# Nanobody substitutions against a Bacillaceae FeS cluster biogenesis protein

The target is an FeS cluster biogenesis domain-containing protein from Bacillaceae.

Target sequence: MTFSITSAAANLYKDIELGAKEGLRFFVKYAGSGDSGGFSLGVTPAVPDENDYIQEVEGLRFFVKSEESWFAEDMKLDYDEKTDYFSCQIPGLA

Starting nanobody, numbered sequentially rather than by an antibody scheme: EVQLVESGGGVVQPGGSLRLSCAASGFSFRLYAMSWVRQAPGKGPEWVSSILAPIGETLYADSVKGRFTISRDNSKNTLYLQMNSLRPEDTALYYCAKESDSRGGLYDYSSQGTLVTVSS

Modelled complex:
Amino acid sequence: MTFSITSAAANLYKDIELGAKEGLRFFVKYAGSGDSGGFSLGVTPAVPDENDYIQEVEGLRFFVKSEESWFAEDMKLDYDEKTDYFSCQIPGLA
Amino acid sequence: EVQLVESGGGVVQPGGSLRLSCAASGFSFRLYAMSWVRQAPGKGPEWVSSILAPIGETLYADSVKGRFTISRDNSKNTLYLQMNSLRPEDTALYYCAKESDSRGGLYDYSSQGTLVTVSS
Repeated sequence: MTFSITSAAANLYKDIELGAKEGLRFFVKYAGSGDSGGFSLGVTPAVPDENDYIQEVEGLRFFVKSEESWFAEDMKLDYDEKTDYFSCQIPGLA
Repeated sequence: EVQLVESGGGVVQPGGSLRLSCAASGFSFRLYAMSWVRQAPGKGPEWVSSILAPIGETLYADSVKGRFTISRDNSKNTLYLQMNSLRPEDTALYYCAKESDSRGGLYDYSSQGTLVTVSS
């Protein structure tokens, strides 16, 4: 089980205040009402557990809960400084 | 301190257009999903549209699809709603809302609202 976030993307999350034990949890957002359909990537402060999958990038702990790892297989989050947009590949949700 | 200040409301005839703006400050705007919500007289709040973060996917209520367009300019910390082909049932107080930085994806701040009246 692997996922990645580039240094460019990770650096933007340094603006988020975190407690000493907190990392940044990736999760799936299901959005819209009724038939709008679709999903996207969410990122929120949380404390990782022993079984979670953790990647440390730019001094921040990015993690996926073990029970939610199905969506994050081969996921990549990047940030393009020229366009000021994030981009993400989430093959597990294809 | 988080502030959301909207503008652009007014009175318009059916079939007309308006563009709402929501100026944001006090938080890292690009890291949070933003939404437009409306409240018609005598009714509860109705979700209209969202633009997600970090990925900028846009979502719309069925009642506004094809007529409204949500967008954001992260360099200006501003959220927009372009409203075209307006109908009398679009009359409402429109406000913007910021995704909560706590778990669960709920909103934690909203603006006071700008009135849109669609009438002949």

All structures and binding effects described here are computed predictions, not laboratory measurements.

## 1. I55P/R103K

With I55P/R103K, the modelled interaction gets much weaker than in the starting design. Binder I55 originally lies against target F86, S87 and C88, and binder R103 against target T44. The mutant cannot be placed reliably. Proline may distort the binding loop, but its effect cannot be separated from that of the lysine.

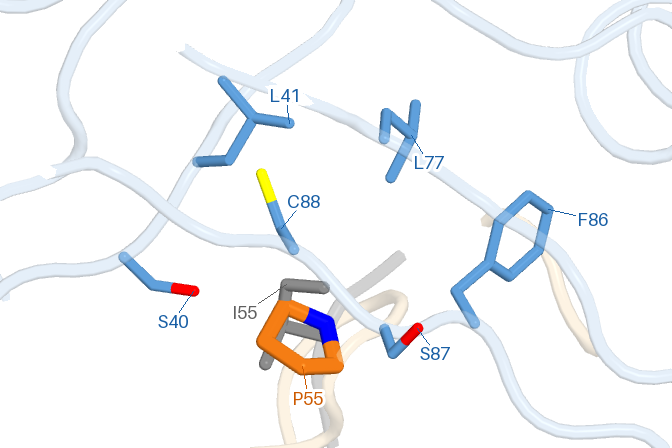
I55P laid onto the earlier pose near target F86, S87 and C88, with the old side chain gray, the new one orange and target residues blue. The close-ups each come from a single predicted structure, whose polar contacts are dashed; the description keeps to bonds found in a majority of the models.

## 2. A53W/S102Q

The A53W/S102Q mutant is expected to be a weaker binder than the start. Binder A53 normally hydrogen-bonds through its backbone to target K29, while binder S102 only grazes target T44. No dependable pose emerges for the mutant. Tryptophan may be too bulky for a site that holds alanine, though the glutamine could also contribute.

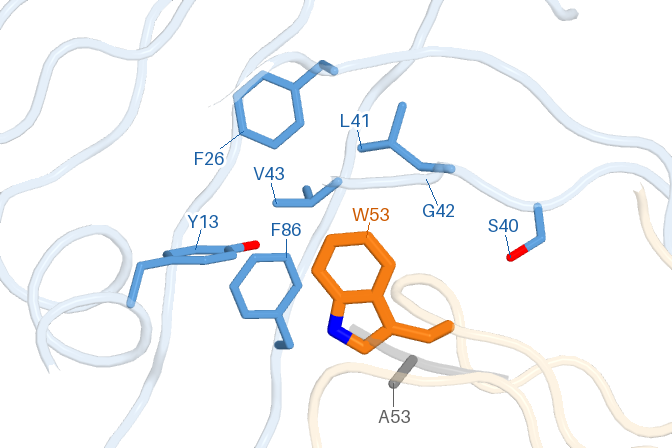
A53W with target Y13, F26, L41, V43 and F86.

## 3. P54I/R103N

P54I/R103N weakens the modelled interaction, so the start remains the best design so far. Binder P54 sits on a hydrophobic patch of target L41, V43 and F86, and binder R103 reaches target T44. Isoleucine is chemically suited to that patch, whereas the shorter asparagine might lose its reach. The mutant's pose is too uncertain to show which substitution is responsible.

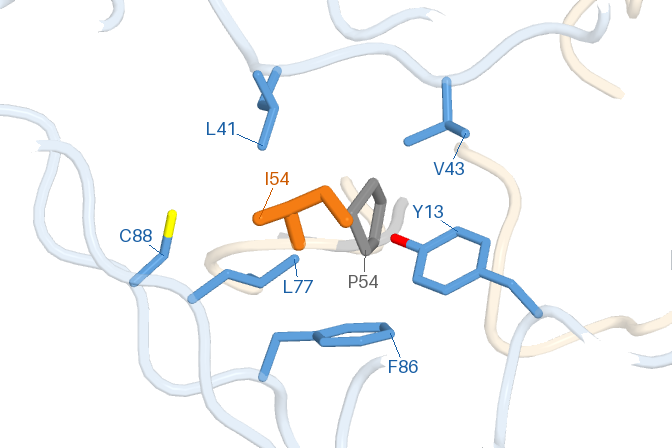
P54I with target Y13, L41, V43 and F86.

## 4. L52E/G104P

L52E/G104P is expected to give a stronger binder, and both substitutions are carried forward. Binder L52 only brushes target A31 and S40, but E52 packs against both and forms a salt bridge with target K29. That lysine, already paired with binder E99 in the start, gains another acidic partner.

Binder G104 has no lasting contact, whereas the P104 ring rests on target F27 and T44 and may also stiffen its loop. Binder R30 picks up target L12 as well. Either substitution, or both, could account for the gain.

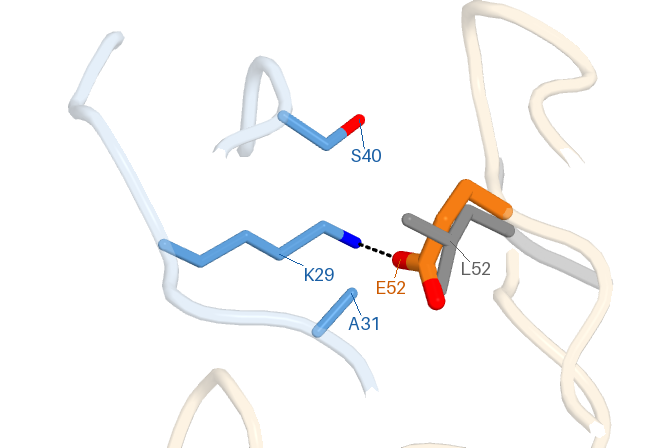
L52E with target K29, A31 and S40.

## 5. I55F/D101Y

Adding I55F/D101Y makes the modelled interaction weaker, and neither substitution is kept. In the best design so far, binder I55 touches target L41 and C88, and the backbone of binder D101 hydrogen-bonds to target T44. Neither new aromatic ring finds a steady partner. The nanobody also shifts, separating its S28, L31 and Y32 from target D15, L12 and I16, respectively.

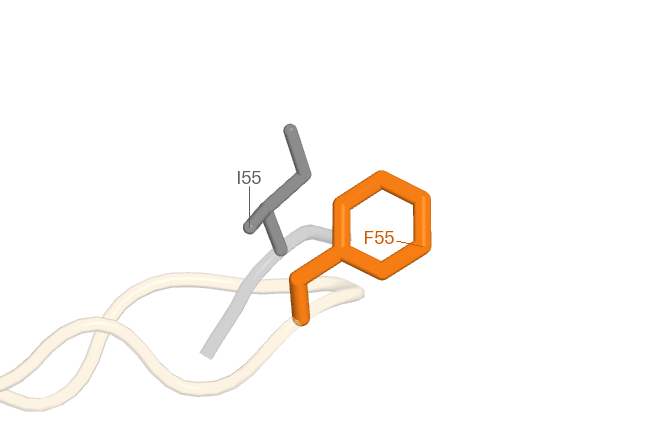
I55F with the old binder laid onto the new pose and no target residue near enough to draw.

## 6. S28Y/P54I

The modelled interaction gets much stronger with S28Y/P54I, which becomes the best design so far. Binder S28 offers a hydrogen bond to target D15. Y28 instead bonds to the backbone of target L12 and lies against target Y13, D15 and I16. Binder I54 retains the proline's contacts with target L41, V43 and F86 and adds F26 and G42. It also forms a backbone-to-backbone hydrogen bond with target F86, plausibly using the amide hydrogen that proline lacks.

As the pose adjusts, binder R30 gains target Y13, binder L31 trades target L12 and F86 for V43 and P45, and binder Y32 leaves target I16. P54I also appears in the unfavorable mutant 3, so the accompanying substitutions evidently matter.

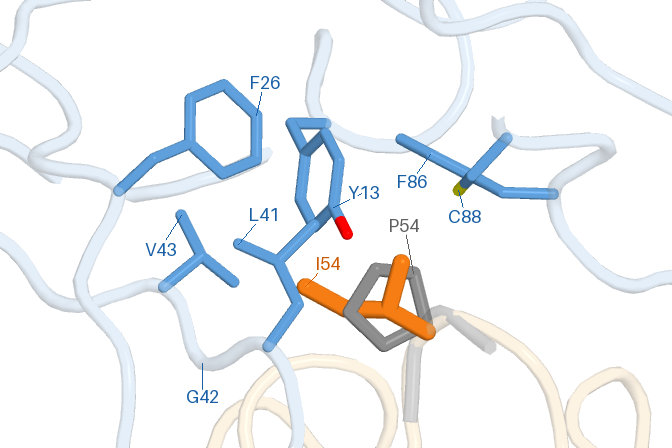
P54I with target F26, L41, G42, V43 and F86.

## 7. D101L

D101L leaves the modelled interaction essentially unchanged and is not adopted. Binder D101 has no persistent contact at this stage, while L101 reaches target I16, V43 and P45 and makes a backbone hydrogen bond to target T44. However, the nanobody moves. Its Y28 gains a hydrogen bond to target D15 but loses L12, Y13 and I16, and its R30 engages target Y79. The gains and losses appear to cancel.

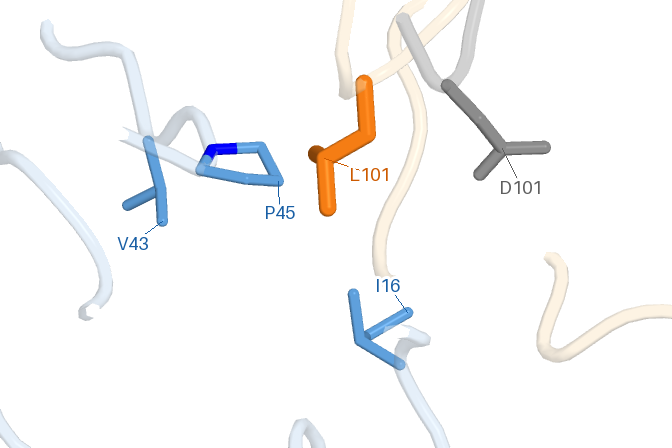
D101L near target I16, V43 and P45, with the old binder laid onto the new pose.

## 8. I54A/E99T

A much weaker binder is expected from I54A/E99T. Alanine lacks most of the side chain with which binder I54 covers the hydrophobic patch around target F26 and F86. Threonine cannot reproduce the salt bridge from binder E99 to target K29. Both losses are plausible causes, but there is no reliable pose to confirm either.

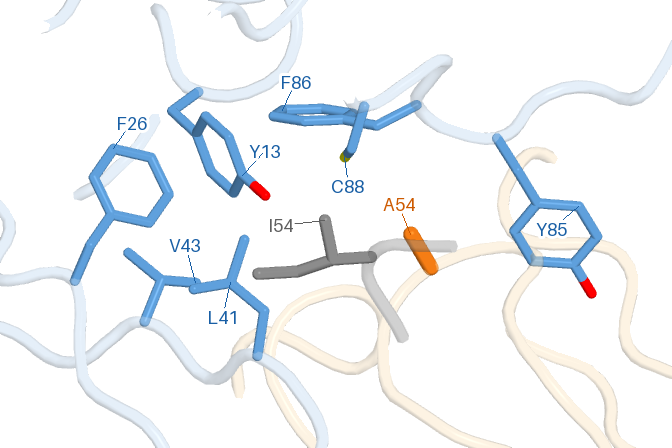
I54A laid onto the earlier pose near target F26, L41, V43 and F86.

## 9. I54P/I55G

I54P/I55G makes the modelled interaction far weaker, leaving no well-defined complex. Restoring proline at binder position 54 probably sacrifices some packing and the backbone hydrogen bond with target F86. Glycine at binder position 55 removes the side chain that meets target C88 and may loosen the loop.

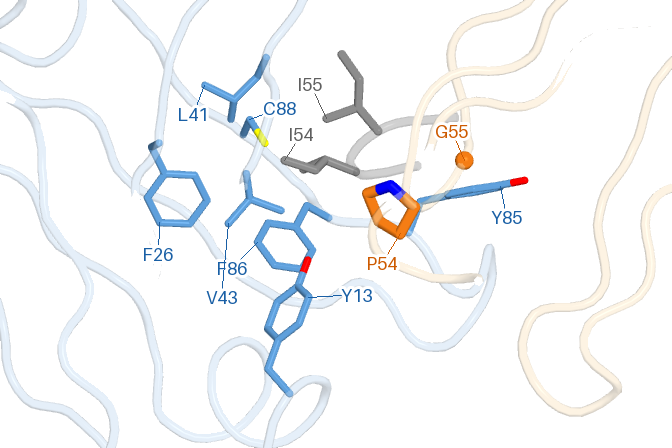
I54P/I55G laid onto the earlier pose near target F26, L41, F86 and C88.

## 10. L59F

With L59F alone, the modelled interaction gets stronger, and the substitution is kept. Binder L59 contacts target A31, and F59 extends this to target G32 and G37. Glycines leave the backbone exposed, which likely gives a flat ring a good surface to lie on. Binder W47 also settles against the same target loop at G32, S33 and S36.

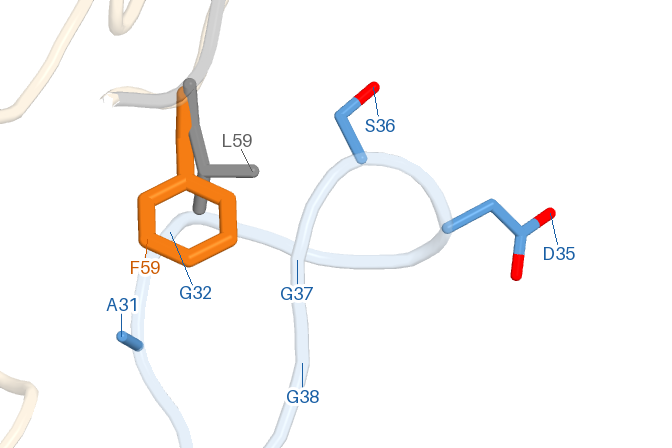
L59F with target A31, G32, S36 and G37.

## 11. D101L

Made in the design that now carries F59, D101L is expected to yield a weaker binder and is dropped. Unlike the aspartate, binder L101 contacts target I16 and P45 and bonds through its backbone to target T44. In the shifted pose, binder R30 gains packing against target Y79 and D84, and binder L31 against target L12. Yet binder Y28 again loses its hold on target L12, Y13 and I16, a cost that here seems to outweigh the new contacts.

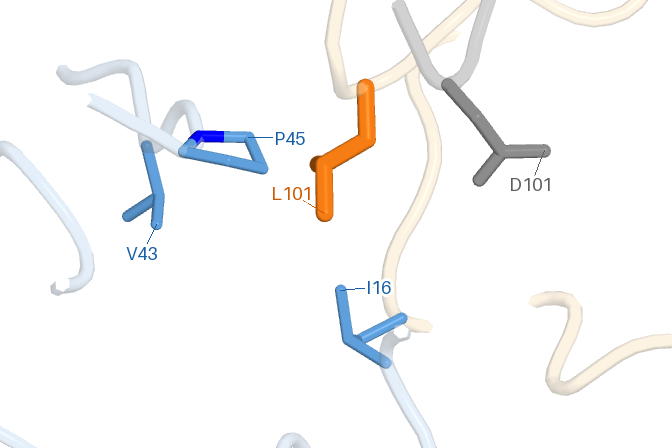
D101L beside target I16, V43 and P45, with the previous binder laid onto the new pose.

## 12. Y28L

Y28L greatly weakens the modelled interaction. Leucine still touches target I16, but it loses target Y13 and D15 and has no hydroxyl to offer the backbone of target L12. Hydrogen bonds from binder R30 to the backbone of target D84 and from binder E57 to target S40 also disappear. This single substitution suggests that hydrophobicity alone cannot replace the tyrosine's ring and polar tip.

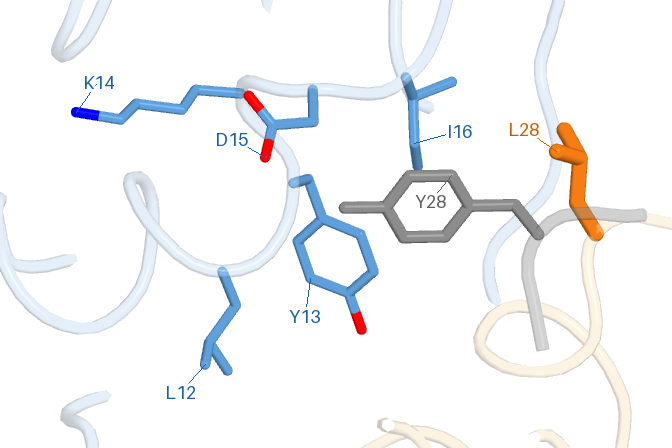
Y28L with target L12, Y13, D15 and I16.

## 13. R30G/E99M

The R30G/E99M mutant is expected to be a far weaker binder. Binder R30 leans on target L12 and Y13 and holds target D84 through a salt bridge and a hydrogen bond to its backbone. Binder E99 pairs with target K29. The mutant has no trustworthy pose, but neither replacement is charged, so losing these ion pairs is a likely cause.

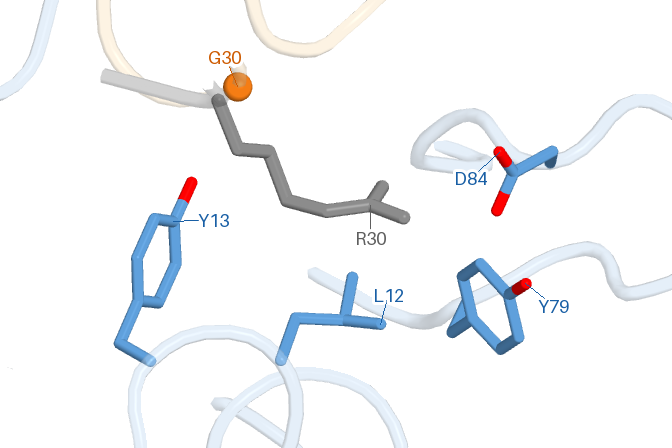
R30G laid onto the earlier pose near target L12, Y13, Y79 and D84.

## 14. L31F/S50N

With L31F/S50N, the modelled interaction becomes much weaker. Binder F31 keeps the leucine's contacts with target Y13, I16, V43 and P45 and adds L24. Binder N50, like the serine, only skims target G32. Binder R30 loses target Y13, but the contacts do not explain so large a drop.

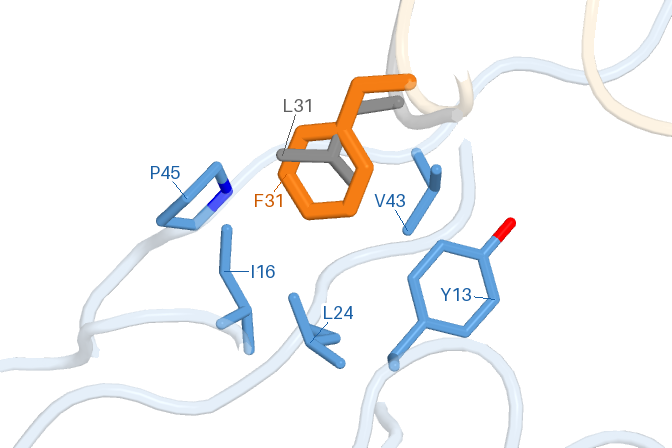
L31F with target Y13, I16, L24, V43 and P45.

## 15. I55H/F59Q

I55H/F59Q is expected to produce a much weaker binder. It puts more polar side chains where binder I55 meets target C88 and binder F59 covers target A31, G32 and G37. Poorer nonpolar packing may be the reason, although the mutant's placement is uncertain.

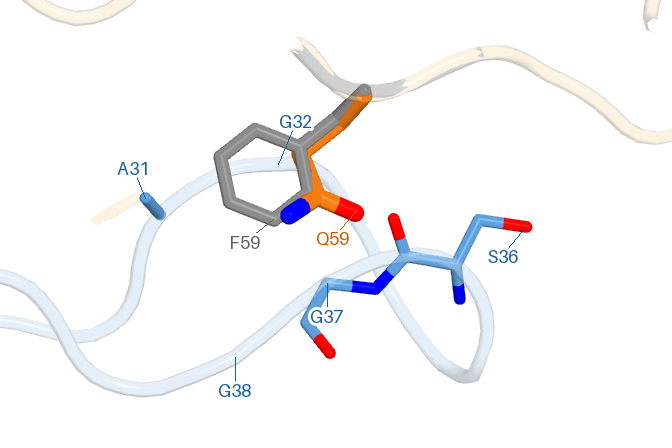
F59Q laid onto the earlier pose near target A31, G32 and G37.

## 16. A53Y/F59W

The modelled interaction gets far weaker with A53Y/F59W, and no convincing pose results. Binder A53 only lightly touches target Y85, but that need not mean there is room for a ring, as mutant 2 also suggests. Tryptophan at binder position 59 may also fit target A31, G32 and G37 less well than phenylalanine. The two effects cannot be separated.

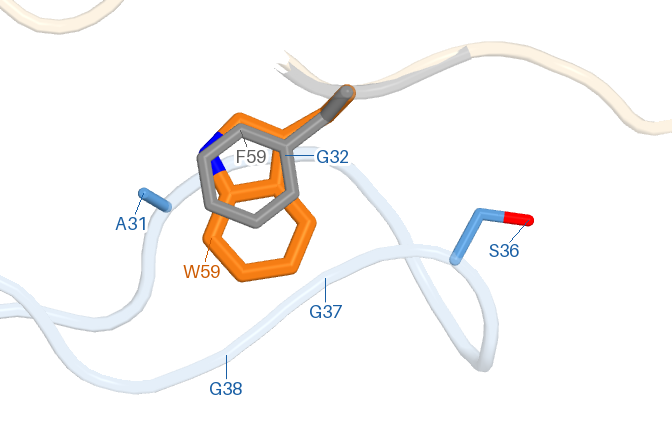
F59W laid onto the earlier pose near target A31, G32 and G37.

## Final design and what the target favors

The best design overall is mutant 10, which carries S28Y/L52E/P54I/L59F/G104P and is expected to be a much stronger binder than the start.

Final sequence: EVQLVESGGGVVQPGGSLRLSCAASGFYFRLYAMSWVRQAPGKGPEWVSSIEAIIGETFYADSVKGRFTISRDNSKNTLYLQMNSLRPEDTALYYCAKESDSRPGLYDYSSQGTLVTVSS

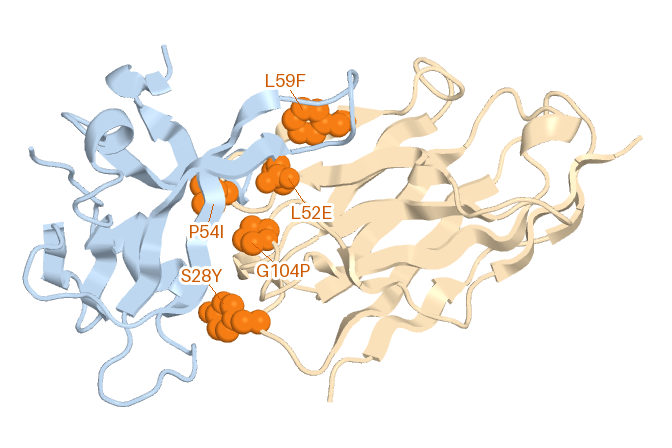
The final complex, with the target pale blue, the binder pale orange and side chains that differ from the start as orange spheres.

The predictions favor a branched hydrophobic residue at binder position 54, covering target F26, L41, V43 and F86 with its backbone free to hydrogen-bond. Binder L31 and I55 extend this nonpolar surface. They also favor tyrosine at binder position 28, to pack around target Y13 and I16 and bond to the L12 backbone, and phenylalanine at binder position 59, joining W47 on the target's glycine-rich loop. Binder P104 adds packing against target F27. The preferred charges are complementary, with binder E52 and E99 facing target K29 and binder R30 facing target D84.

The predictions disfavor leucine at binder position 28, and offer no reward for extra packing at 101 that displaces Y28. Paired substitutions give less certain grounds for avoiding large rings at binder position 53, alanine or proline at 54, replacements for I55 or F59, the L31F/S50N combination, and loss of charge at 30 and 99.